# Designing an antibody Fv against a bacterial Smr domain-containing protein

The target was a bacterial Smr domain-containing protein: MNNKTIEVDLHLGAFMRNTNGLSGEEMLAFSIERMKSVLEKAIADNCKEIRFIHGQGRGLLKNRVYEELQTYLNRGKIRRFEPSFFNEDIVVVSLV

The starting Fv, with VH and VL each numbered sequentially: VH: QVQLQQSGPRLVRPSQTLSLTCAISGDSVSASTLAWSWIRQSPSRGLEWLGRTYYLSRWLNDYAVSVKSRITVNPDTSRNQFTLQLNSVTPEDTALYYCARGYIFLNPFDIWGQGTLVTVSS VL: QSALTQPASVSGSPGQSITISCTGTSSDIGGYNSVSWYQQHPDKAPKVLLYEVNIRDSGVSSRFSGSKSGNTASLTISGLQAEDQADYHCSSTVDGQYWVFGGGTKLTVL

Structure prediction before any mutation:
């Protein structure tokens, strides 16, 4: 089992430079797909915990991250998620 | 356990099309978040990513600029595999070809096929 | 042509630590935290060691660690062992959708 805490930045600029022609909705969808890629790999690797940096901004990314995490929780693919006590820009996901 | 098994001819003549197949076991080629790449290796250029296919609402492709005009990577959901077609090959395309599993917006290639050495010569 | 630059070879003795550098540009290593490192033994496919600069893949020893500063990423192998003798490749994404690799580094354990 991999005990290392994984921390991943979901802001589009952390993993993609060229955003020309992307709507705000498309940019959010890309950040969510990155979150799902990390989750699926972490689950396959038997990791215990992931931390996602979503930031504060207008709250759009945070809301979409929480919506998708709720879907994972409802399907039993993660154990729980909660905001980091020390940093509201981060959500902590416990896998199993 | 996920495994990638490659097949295809090892000798191709110049100007012909190089075609390789990568069979997937333990995953679905259409699985969400996953992407399926071809990567080649030669002494002169080292490792070189060629392209990928993945399913995100529809089938999508990304291709390296160096081969974009000649490459096609296709999924085959019925056989759970994906293919490489590289047109108009030259001796410069001689290399060890790998298929690899990756992720749409994450950078590792964490499962690799066994490799197929393809020689392009007369 | 946006190949990443690695030293052609490095060497070390059992028990030592070594570092392999990987230098790119602001379009790849400098612009993203998308660096990955691969180990390749002779006649074998590459095996991913690290991704996202410093996250170890499942089953990879904590002797392998990664970092980056500006346009240069580094792989550090501590406590060198004979089985670490291999080729090491770095990789980064460009524009989030395609990959470039370094030329590879041959590590010799003396």
């Amino acid at each position: 089992m991999n005990n290392k805490t994984i921390e991943v930045d979901l802001h589009l600029g952390a993993f993609m430079r060229n955003t020309n022609g992307l709507s705000g909705e498309e940019m959010l969808a890309f950040s969510i797909e990155r979150m799902k890629s990390v989750l699926e790999k972490a689950i396959a690797d038997n990791c215990k915990e992931i931390r996602f940096i979503h930031g504060q901004g207008r709250g759009l990314l945070k809301n979409r991250v929480y919506e998708e995490l709720q879907t994972y929780l409802n399907r039993g693919k993660i154990r729980r998620f909660e905001p980091s006590f020390f940093n509201e820009d981060i959500v902590v996901v416990s896998l199993v | 356990q996920v495994q990638l098994q490659q097949s295809g001819p090892r000798l191709v003549r110049p100007s012909q099309t190089l075609s390789l197949t990568c069979a997937i076991s333990g995953d679905s080629v259409s699985a969400s978040t996953l992407a399926w790449s071809w990567i080649r290796q030669s002494p002169s250029r080292g490792l070189e990513w060629l392209g990928r296919t993945y399913y995100l609402s529809r089938w999508l492709n990304d291709y390296a600029v160096s081969v974009k005009s000649r490459i096609t990577v296709n999924p085959d959901t019925s056989r759970n595999q994906f293919t490489l077609q590289l047109n108009s090959v030259t001796p410069e395309d001689t290399a060890l070809y790998y298929c690899a599993r990756g992720y749409i917006f994450l950078n590792p290639f964490d499962i690799w096929g066994q490799g197929t050495l393809v020689t392009v010569s007369s | 042509q946006s190949a990443l630059t690695q030293p052609a070879s490095v060497s070390g003795s059992p028990g030592q630590s070594i570092t392999i550098s990987c230098t790119g540009t602001s379009s790849d290593i400098g612009g993203y935290n998308s660096v990955s490192w691969y180990q390749q033994h002779p006649d074998k496919a590459p095996k991913v060691l690290l991704y996202e600069v410093n996250i170890r893949d499942s089953g990879v020893s904590s002797r392998f660690s990664g970092s980056k500063s500006g346009n240069t990423a580094s792989l550090t192998i501590s406590g060198l062992q004979a089985e670490d003798q291999a080729d090491y490749h770095c990789s980064s994404t460009v524009d989030g959708q395609y990959w470039v690799f370094g030329g590879g580094t041959k590590l010799t354990v003396l």

All structures and binding outcomes here were computed by a structure prediction model, and none was measured experimentally.

## Trial 1

The first replacement was VH Asp110Phe in CDR-H3, where the aspartate formed a salt bridge with target Lys41. Predicted binding improved, and this became the running best.

The phenylalanine lay against the same lysine, while VH Tyr103 gained contact with target Glu40 and VH Phe105 a backbone hydrogen bond to target Ser37. Lysine has a long hydrocarbon stem, and covering it may have been worth more here than pairing with its charge.

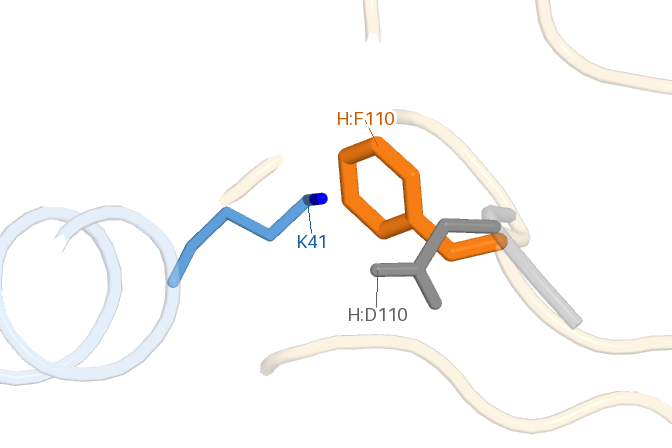
VH Asp110Phe beside target Lys41, with the old side chain gray, the new one orange and the target blue. Each close-up shows one of several predicted models, with close polar atoms joined by dashes; only those that persist from model to model count as bonds in the text.

## Trial 2

VH Phe110Gln + VL Tyr32Phe + VL Ile55Pro altered residues touching, respectively, target Lys41, the Ala14–Arg17 stretch and Ile6. The design ranked lower than the running best.

The new phenylalanine lacked the tyrosine's hydrogen bond to the target Arg17 backbone, glutamine only grazed Lys41, and proline lost Ile6. Any of these losses could have contributed.

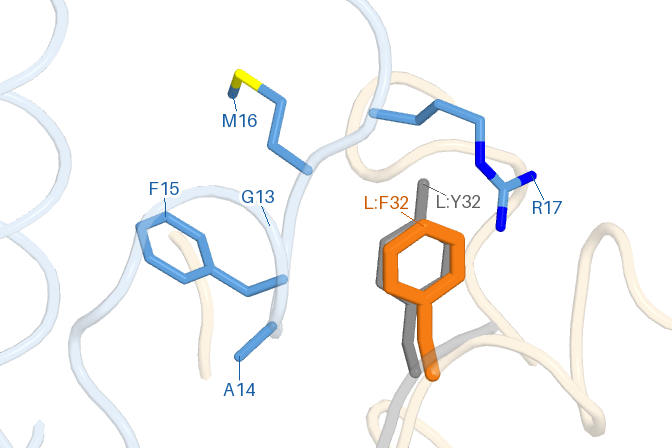
VL Tyr32Phe with target residues Gly13 to Arg17.

## Trial 3

Next came VH Ser32Asp + VH Phe105Leu + VH Pro108Gly. The CDR-H1 serine brushed target Lys36. In CDR-H3, the phenylalanine touched target Phe15, Met16, Phe30, Glu33 and Arg34, while the proline had no stable contact. This better predicted binder became the running best, with all three replacements carried forward.

The aspartate formed a salt bridge with target Lys36, despite lying near Glu33. Leucine kept target Phe30, Glu33 and Arg34, along with backbone hydrogen bonds to Arg34 and Ser37. It may have fitted the helix more neatly, but its effect was not isolated.

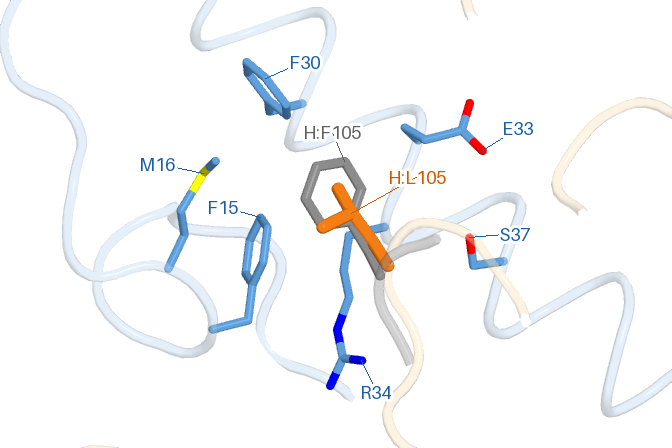
VH Phe105Leu with target Phe15, Met16, Phe30, Glu33, Arg34 and Ser37.

## Trial 4

In VH Thr33Ser + VH Ile104Val + VL Asp95Asn, the original threonine touched target Lys36 and Glu40, the isoleucine touched Glu33, and the CDR-L3 aspartate paired with Arg17. Predicted binding was essentially unchanged, so the running best stayed.

Serine hydrogen-bonded to target Glu33, which valine also touched. That bond may have offset the lost Arg17 salt bridge, or neither mattered much.

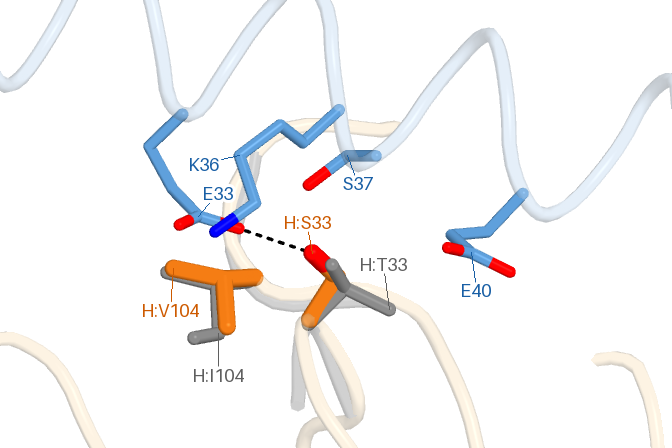
VH Thr33Ser + VH Ile104Val with target Glu33, Lys36, Ser37 and Glu40.

## Trial 5

VH Thr33Ser + VH Ile104Val + VL Ser34Pro combined the same helix-facing pair with a CDR-L1 position lacking stable target contact. It ranked about level and was not kept.

The serine's bond to target Glu33 reappeared, while VL Tyr32 lost its hold on target Met16 and Arg17, apparently at little net cost.

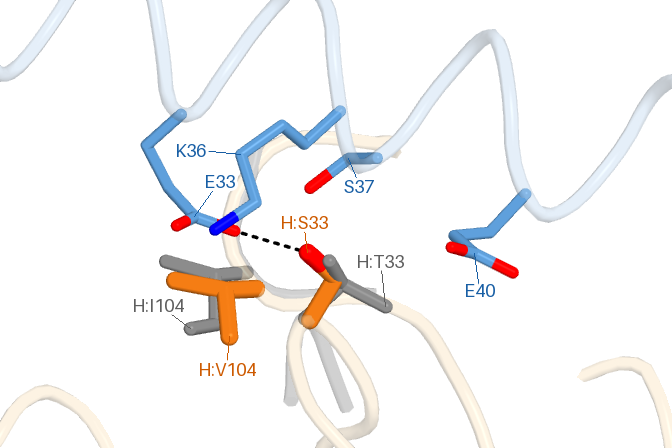
VH Thr33Ser + VH Ile104Val near target Glu33, Lys36 and Glu40.

## Trial 6

VH Thr33Val + VH Leu56Phe + VH Leu106Phe changed the threonine beside target Lys36 and Glu40, a CDR-H2 leucine on Glu33, and a CDR-H3 leucine on Ser37 and Lys41. Predicted binding was greatly reduced.

The rings reached further, to target Ala29, Phe30 and Val38, but VH Leu105 lost its backbone bond to target Ser37 and VH Tyr103 lost Glu40. Added bulk may have shifted CDR-H3.

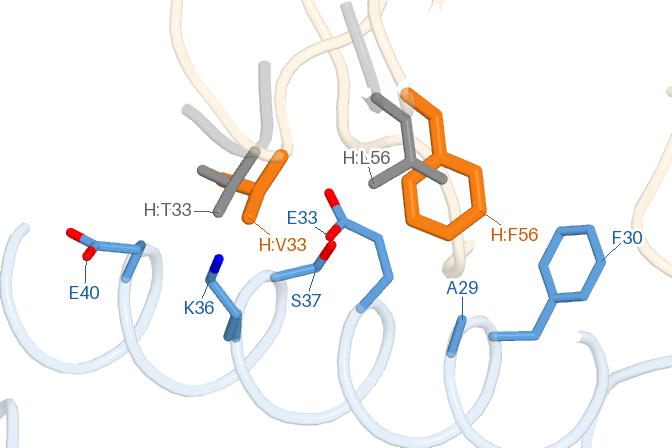
VH Thr33Val + VH Leu56Phe with target Ala29, Phe30, Glu33, Lys36, Ser37 and Glu40.

## Trial 7

VH Thr33Ser + VH Tyr54Phe + VH Ile104Val revisited the pair facing target Glu33, Lys36 and Glu40, and changed a CDR-H2 tyrosine with no stable contact. The result roughly tied with the running best, which was retained.

Serine again bonded to target Glu33. The phenylalanine stayed out of the interface, suggesting the hydroxyl was dispensable.

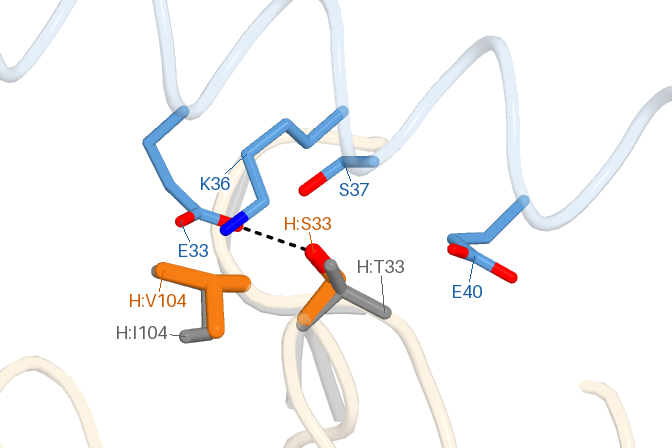
VH Thr33Ser + VH Ile104Val facing target Glu33, Lys36 and Glu40.

## Trial 8

VL Ser34Pro was tried alone, replacing a serine without a consistent target partner. Predicted binding was about the same, and the serine stayed.

Proline found no partner either. The salt bridge between VL Asp95 and target Arg17 disappeared, suggesting it contributed little.

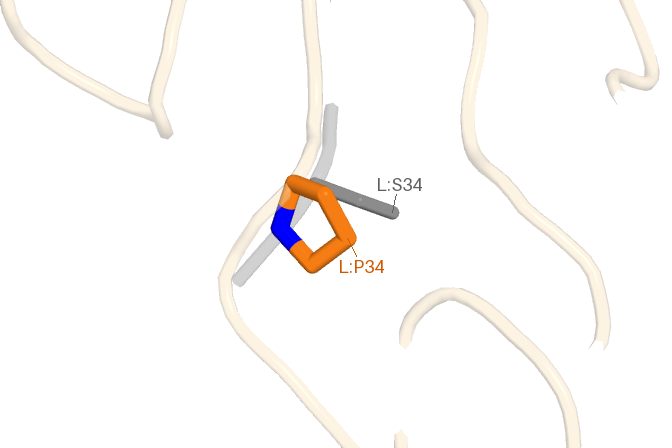
VL Ser34Pro, with no target residue close enough to be drawn.

## Trial 9

VH Tyr103Leu + VH Leu105Tyr + VH Leu106Tyr reworked CDR-H3 residues lining the target helix from Phe30 to Lys41. The design ranked far lower.

The model could no longer place the Fv confidently, so contacts could not explain the result. Possibly two tyrosines were too bulky for the space the leucines had filled.

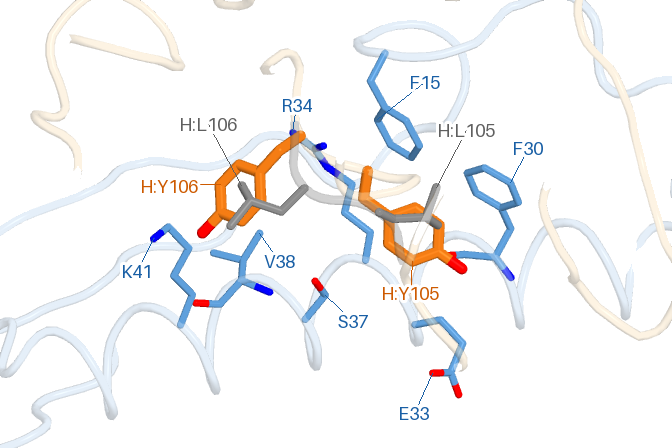
VH Leu105Tyr + VH Leu106Tyr with target Phe30, Glu33, Arg34, Ser37, Val38 and Lys41.

## Trial 10

VH Leu105Gly + VH Leu106Phe + VL Asp57Ser replaced the same helix-facing leucines and a CDR-L2 aspartate paired with target Lys41. This was a poorer predicted binder.

Glycine kept only the backbone bond to target Ser37, phenylalanine added Val38, and serine hydrogen-bonded to Lys41. The extra contact probably could not repay the lost leucine packing and salt bridge.

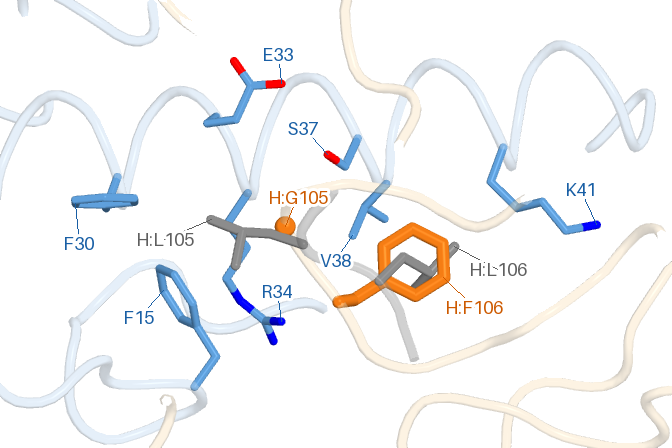
VH Leu105Gly + VH Leu106Phe with target Phe30, Arg34, Ser37, Val38 and Lys41.

## Trial 11

VL Glu52Gly replaced a CDR-L2 glutamate that formed a salt bridge with target Arg34. Predicted binding was reduced.

Glycine made no lasting contact, and other contacts held. The charge pair therefore probably mattered, although glycine could also have loosened the loop.

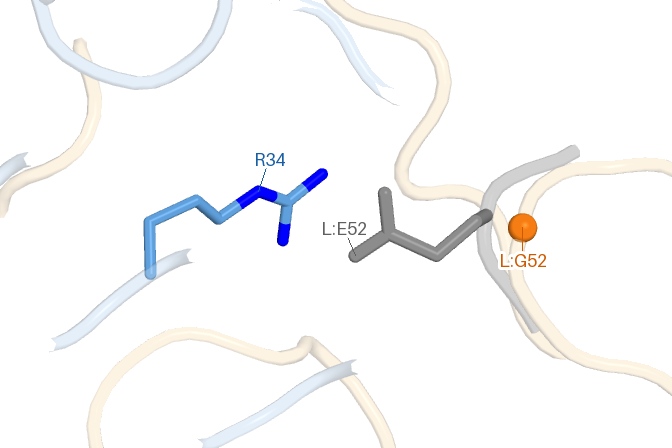
VL Glu52Gly beside target Arg34.

## Trial 12

VL Ser58His changed a CDR-L2 serine resting against target Asp45. It ranked about the same and was not adopted.

Histidine touched the same aspartate, suggesting that there was room for a larger side chain but little to gain.

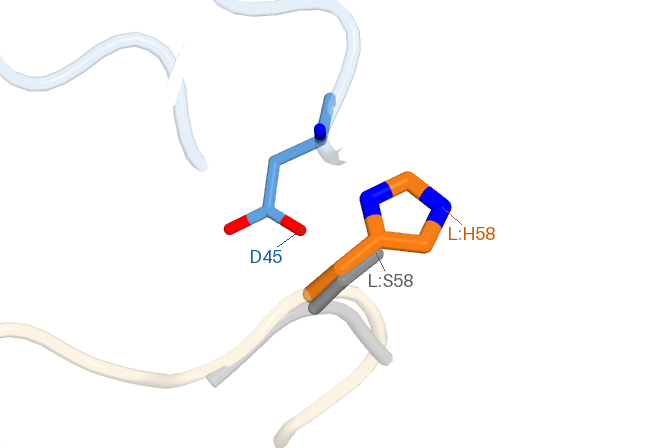
VL Ser58His beside target Asp45.

## Trial 13

VH Leu105Ala + VL Tyr51Arg + VL Gly96Asp altered the leucine on target Phe30, Glu33 and Arg34, a framework tyrosine on Lys41, and a CDR-L3 glycine grazing Phe15. The design was inferior by the score.

Alanine kept the backbone bonds but lost target Phe30, and neither new charged residue engaged the target. Lost hydrophobic contact was a plausible cause, as was repulsion between the arginine and target Lys41.

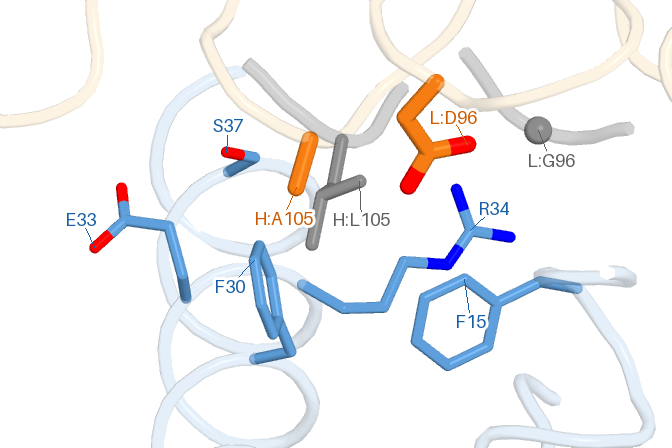
VH Leu105Ala + VL Gly96Asp with target Phe15, Phe30, Glu33, Arg34 and Ser37.

## Trial 14

VH Leu105His changed only the leucine lying against target Phe30, Glu33 and Arg34. It gave a far poorer predicted binder.

Histidine preserved the backbone bonds but lost target Phe30, and VL Asp95 lost its salt bridge. Designs with glycine or alanine here also lacked the Phe30 contact yet fell less, so burying a polar ring may have carried its own cost.

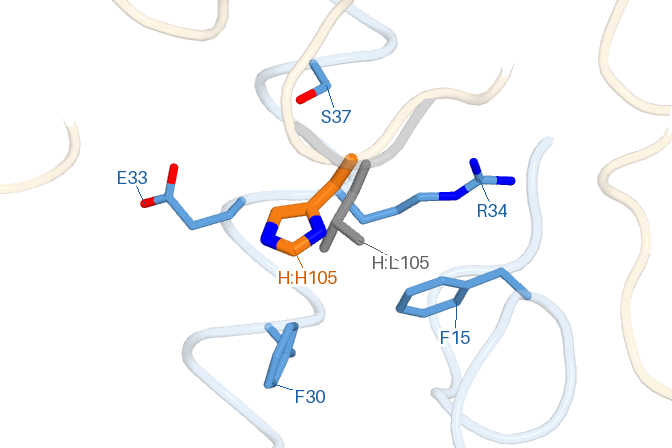
VH Leu105His with target Phe15, Phe30, Glu33, Arg34 and Ser37.

## Trial 15

VH Leu56Val + VH Phe110Asn + VL Tyr32Met involved residues touching target Glu33, Lys41 and Ala14–Arg17, respectively. It ranked far lower than the running best.

Valine lost contact, asparagine scarcely reached target Lys41, and methionine retained most of the tyrosine's packing without its hydrogen bonds. As in trial 2, a polar amide at VH 110 accompanied a decline, though neither trial isolated it.

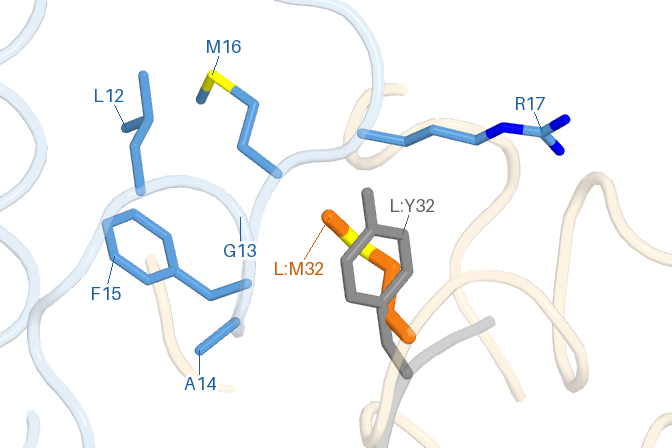
VL Tyr32Met with target residues Leu12 to Arg17.

## Trial 16

VH Asp32Gln + VH Thr33His + VL Tyr32Asn changed the CDR-H1 residues facing target Lys36 and Glu40, plus the tyrosine along Ala14–Arg17. Predicted binding was about unchanged, leaving the running best in place.

Glutamine lost the salt bridge and asparagine touched only target Phe15, while histidine added packing and a hydrogen bond with Glu33. Either histidine compensated or the lost contacts were of modest value.

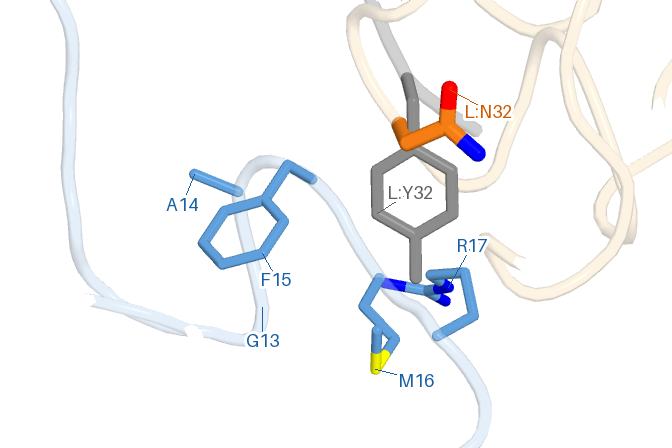
VL Tyr32Asn with target residues Gly13 to Arg17.

## Trial 17

VH Asp32Ser + VH Thr33Ser + VH Ile104Val returned the salt-bridge partner of target Lys36 to serine and repeated the familiar helix-facing pair. The design ranked about level and was set aside.

VH Ser32 only brushed target Lys36 and Glu40, and VH Ser33 bonded to Glu33. Since the pair had appeared neutral before, the aspartate probably contributed little to the gain in trial 3.

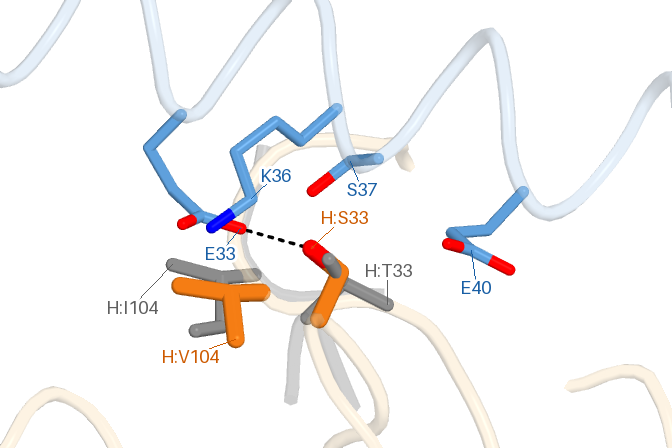
VH Thr33Ser + VH Ile104Val alongside target Glu33, Lys36 and Glu40.

## Trial 18

VL Gln97Val replaced a CDR-L3 glutamine that had touched target Met16 in the starting design but had no stable contact in the running best. Predicted binding was effectively unchanged, and the glutamine stayed.

Valine made no stable contact either, which probably explained the tie.

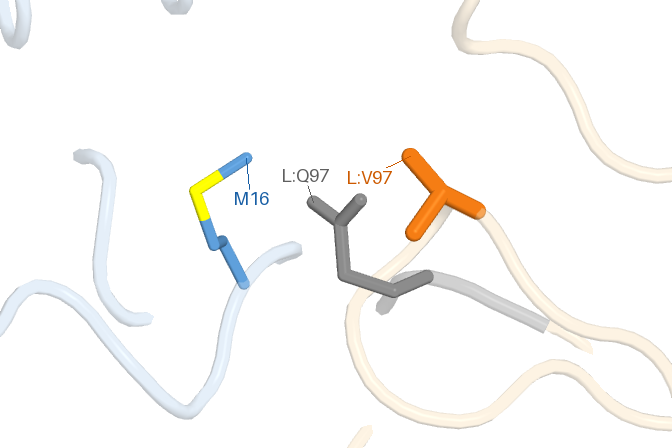
VL Gln97Val near target Met16.

## What this target wants from a binder

The overall best came from trial 3 and carried VH Ser32Asp + VH Phe105Leu + VH Pro108Gly + VH Asp110Phe. It ranked far higher than the start, with a confidently predicted interface.

Its sequence: VH: QVQLQQSGPRLVRPSQTLSLTCAISGDSVSADTLAWSWIRQSPSRGLEWLGRTYYLSRWLNDYAVSVKSRITVNPDTSRNQFTLQLNSVTPEDTALYYCARGYILLNGFFIWGQGTLVTVSS VL: QSALTQPASVSGSPGQSITISCTGTSSDIGGYNSVSWYQQHPDKAPKVLLYEVNIRDSGVSSRFSGSKSGNTASLTISGLQAEDQADYHCSSTVDGQYWVFGGGTKLTVL

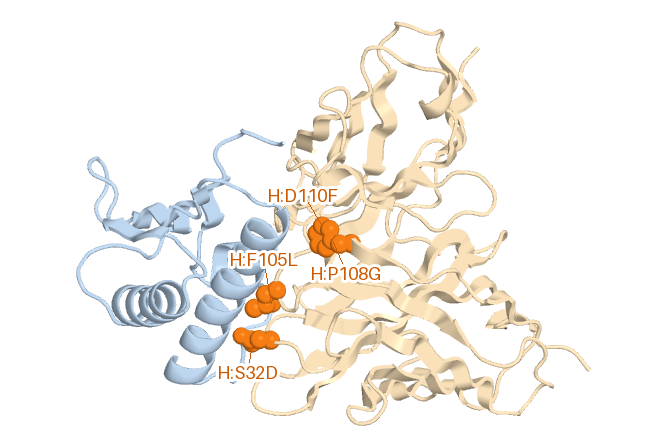
The final complex, with the target pale blue, the binder pale orange and side chains that differ from the start as orange spheres.

The predictions favored a hydrophobic CDR-H3 along the target helix from Phe30 to Lys41. VH 105 did best as leucine, reaching target Phe30 with backbone bonds to Arg34 and Ser37. VH 110 did best as phenylalanine against target Lys41, and VL Glu52 supplied a useful negative charge opposite target Arg34. Single replacements supported all three positions.

Evidence from combinations, which was less direct, favored keeping VH Leu56, VH Tyr103 and VH Leu106 along the helix, and VL Tyr51 and VL Asp57 beside target Lys41. VH 32, 33, 54 and 104 and VL 34, 58, 95 and 97 tolerated some change.

The predictions argued against histidine or very small residues at VH 105, aspartate or polar amides at VH 110, and glycine at VL 52. Aromatic rings at VH 106 appeared only in poorer predicted binders, even when they touched more of the target.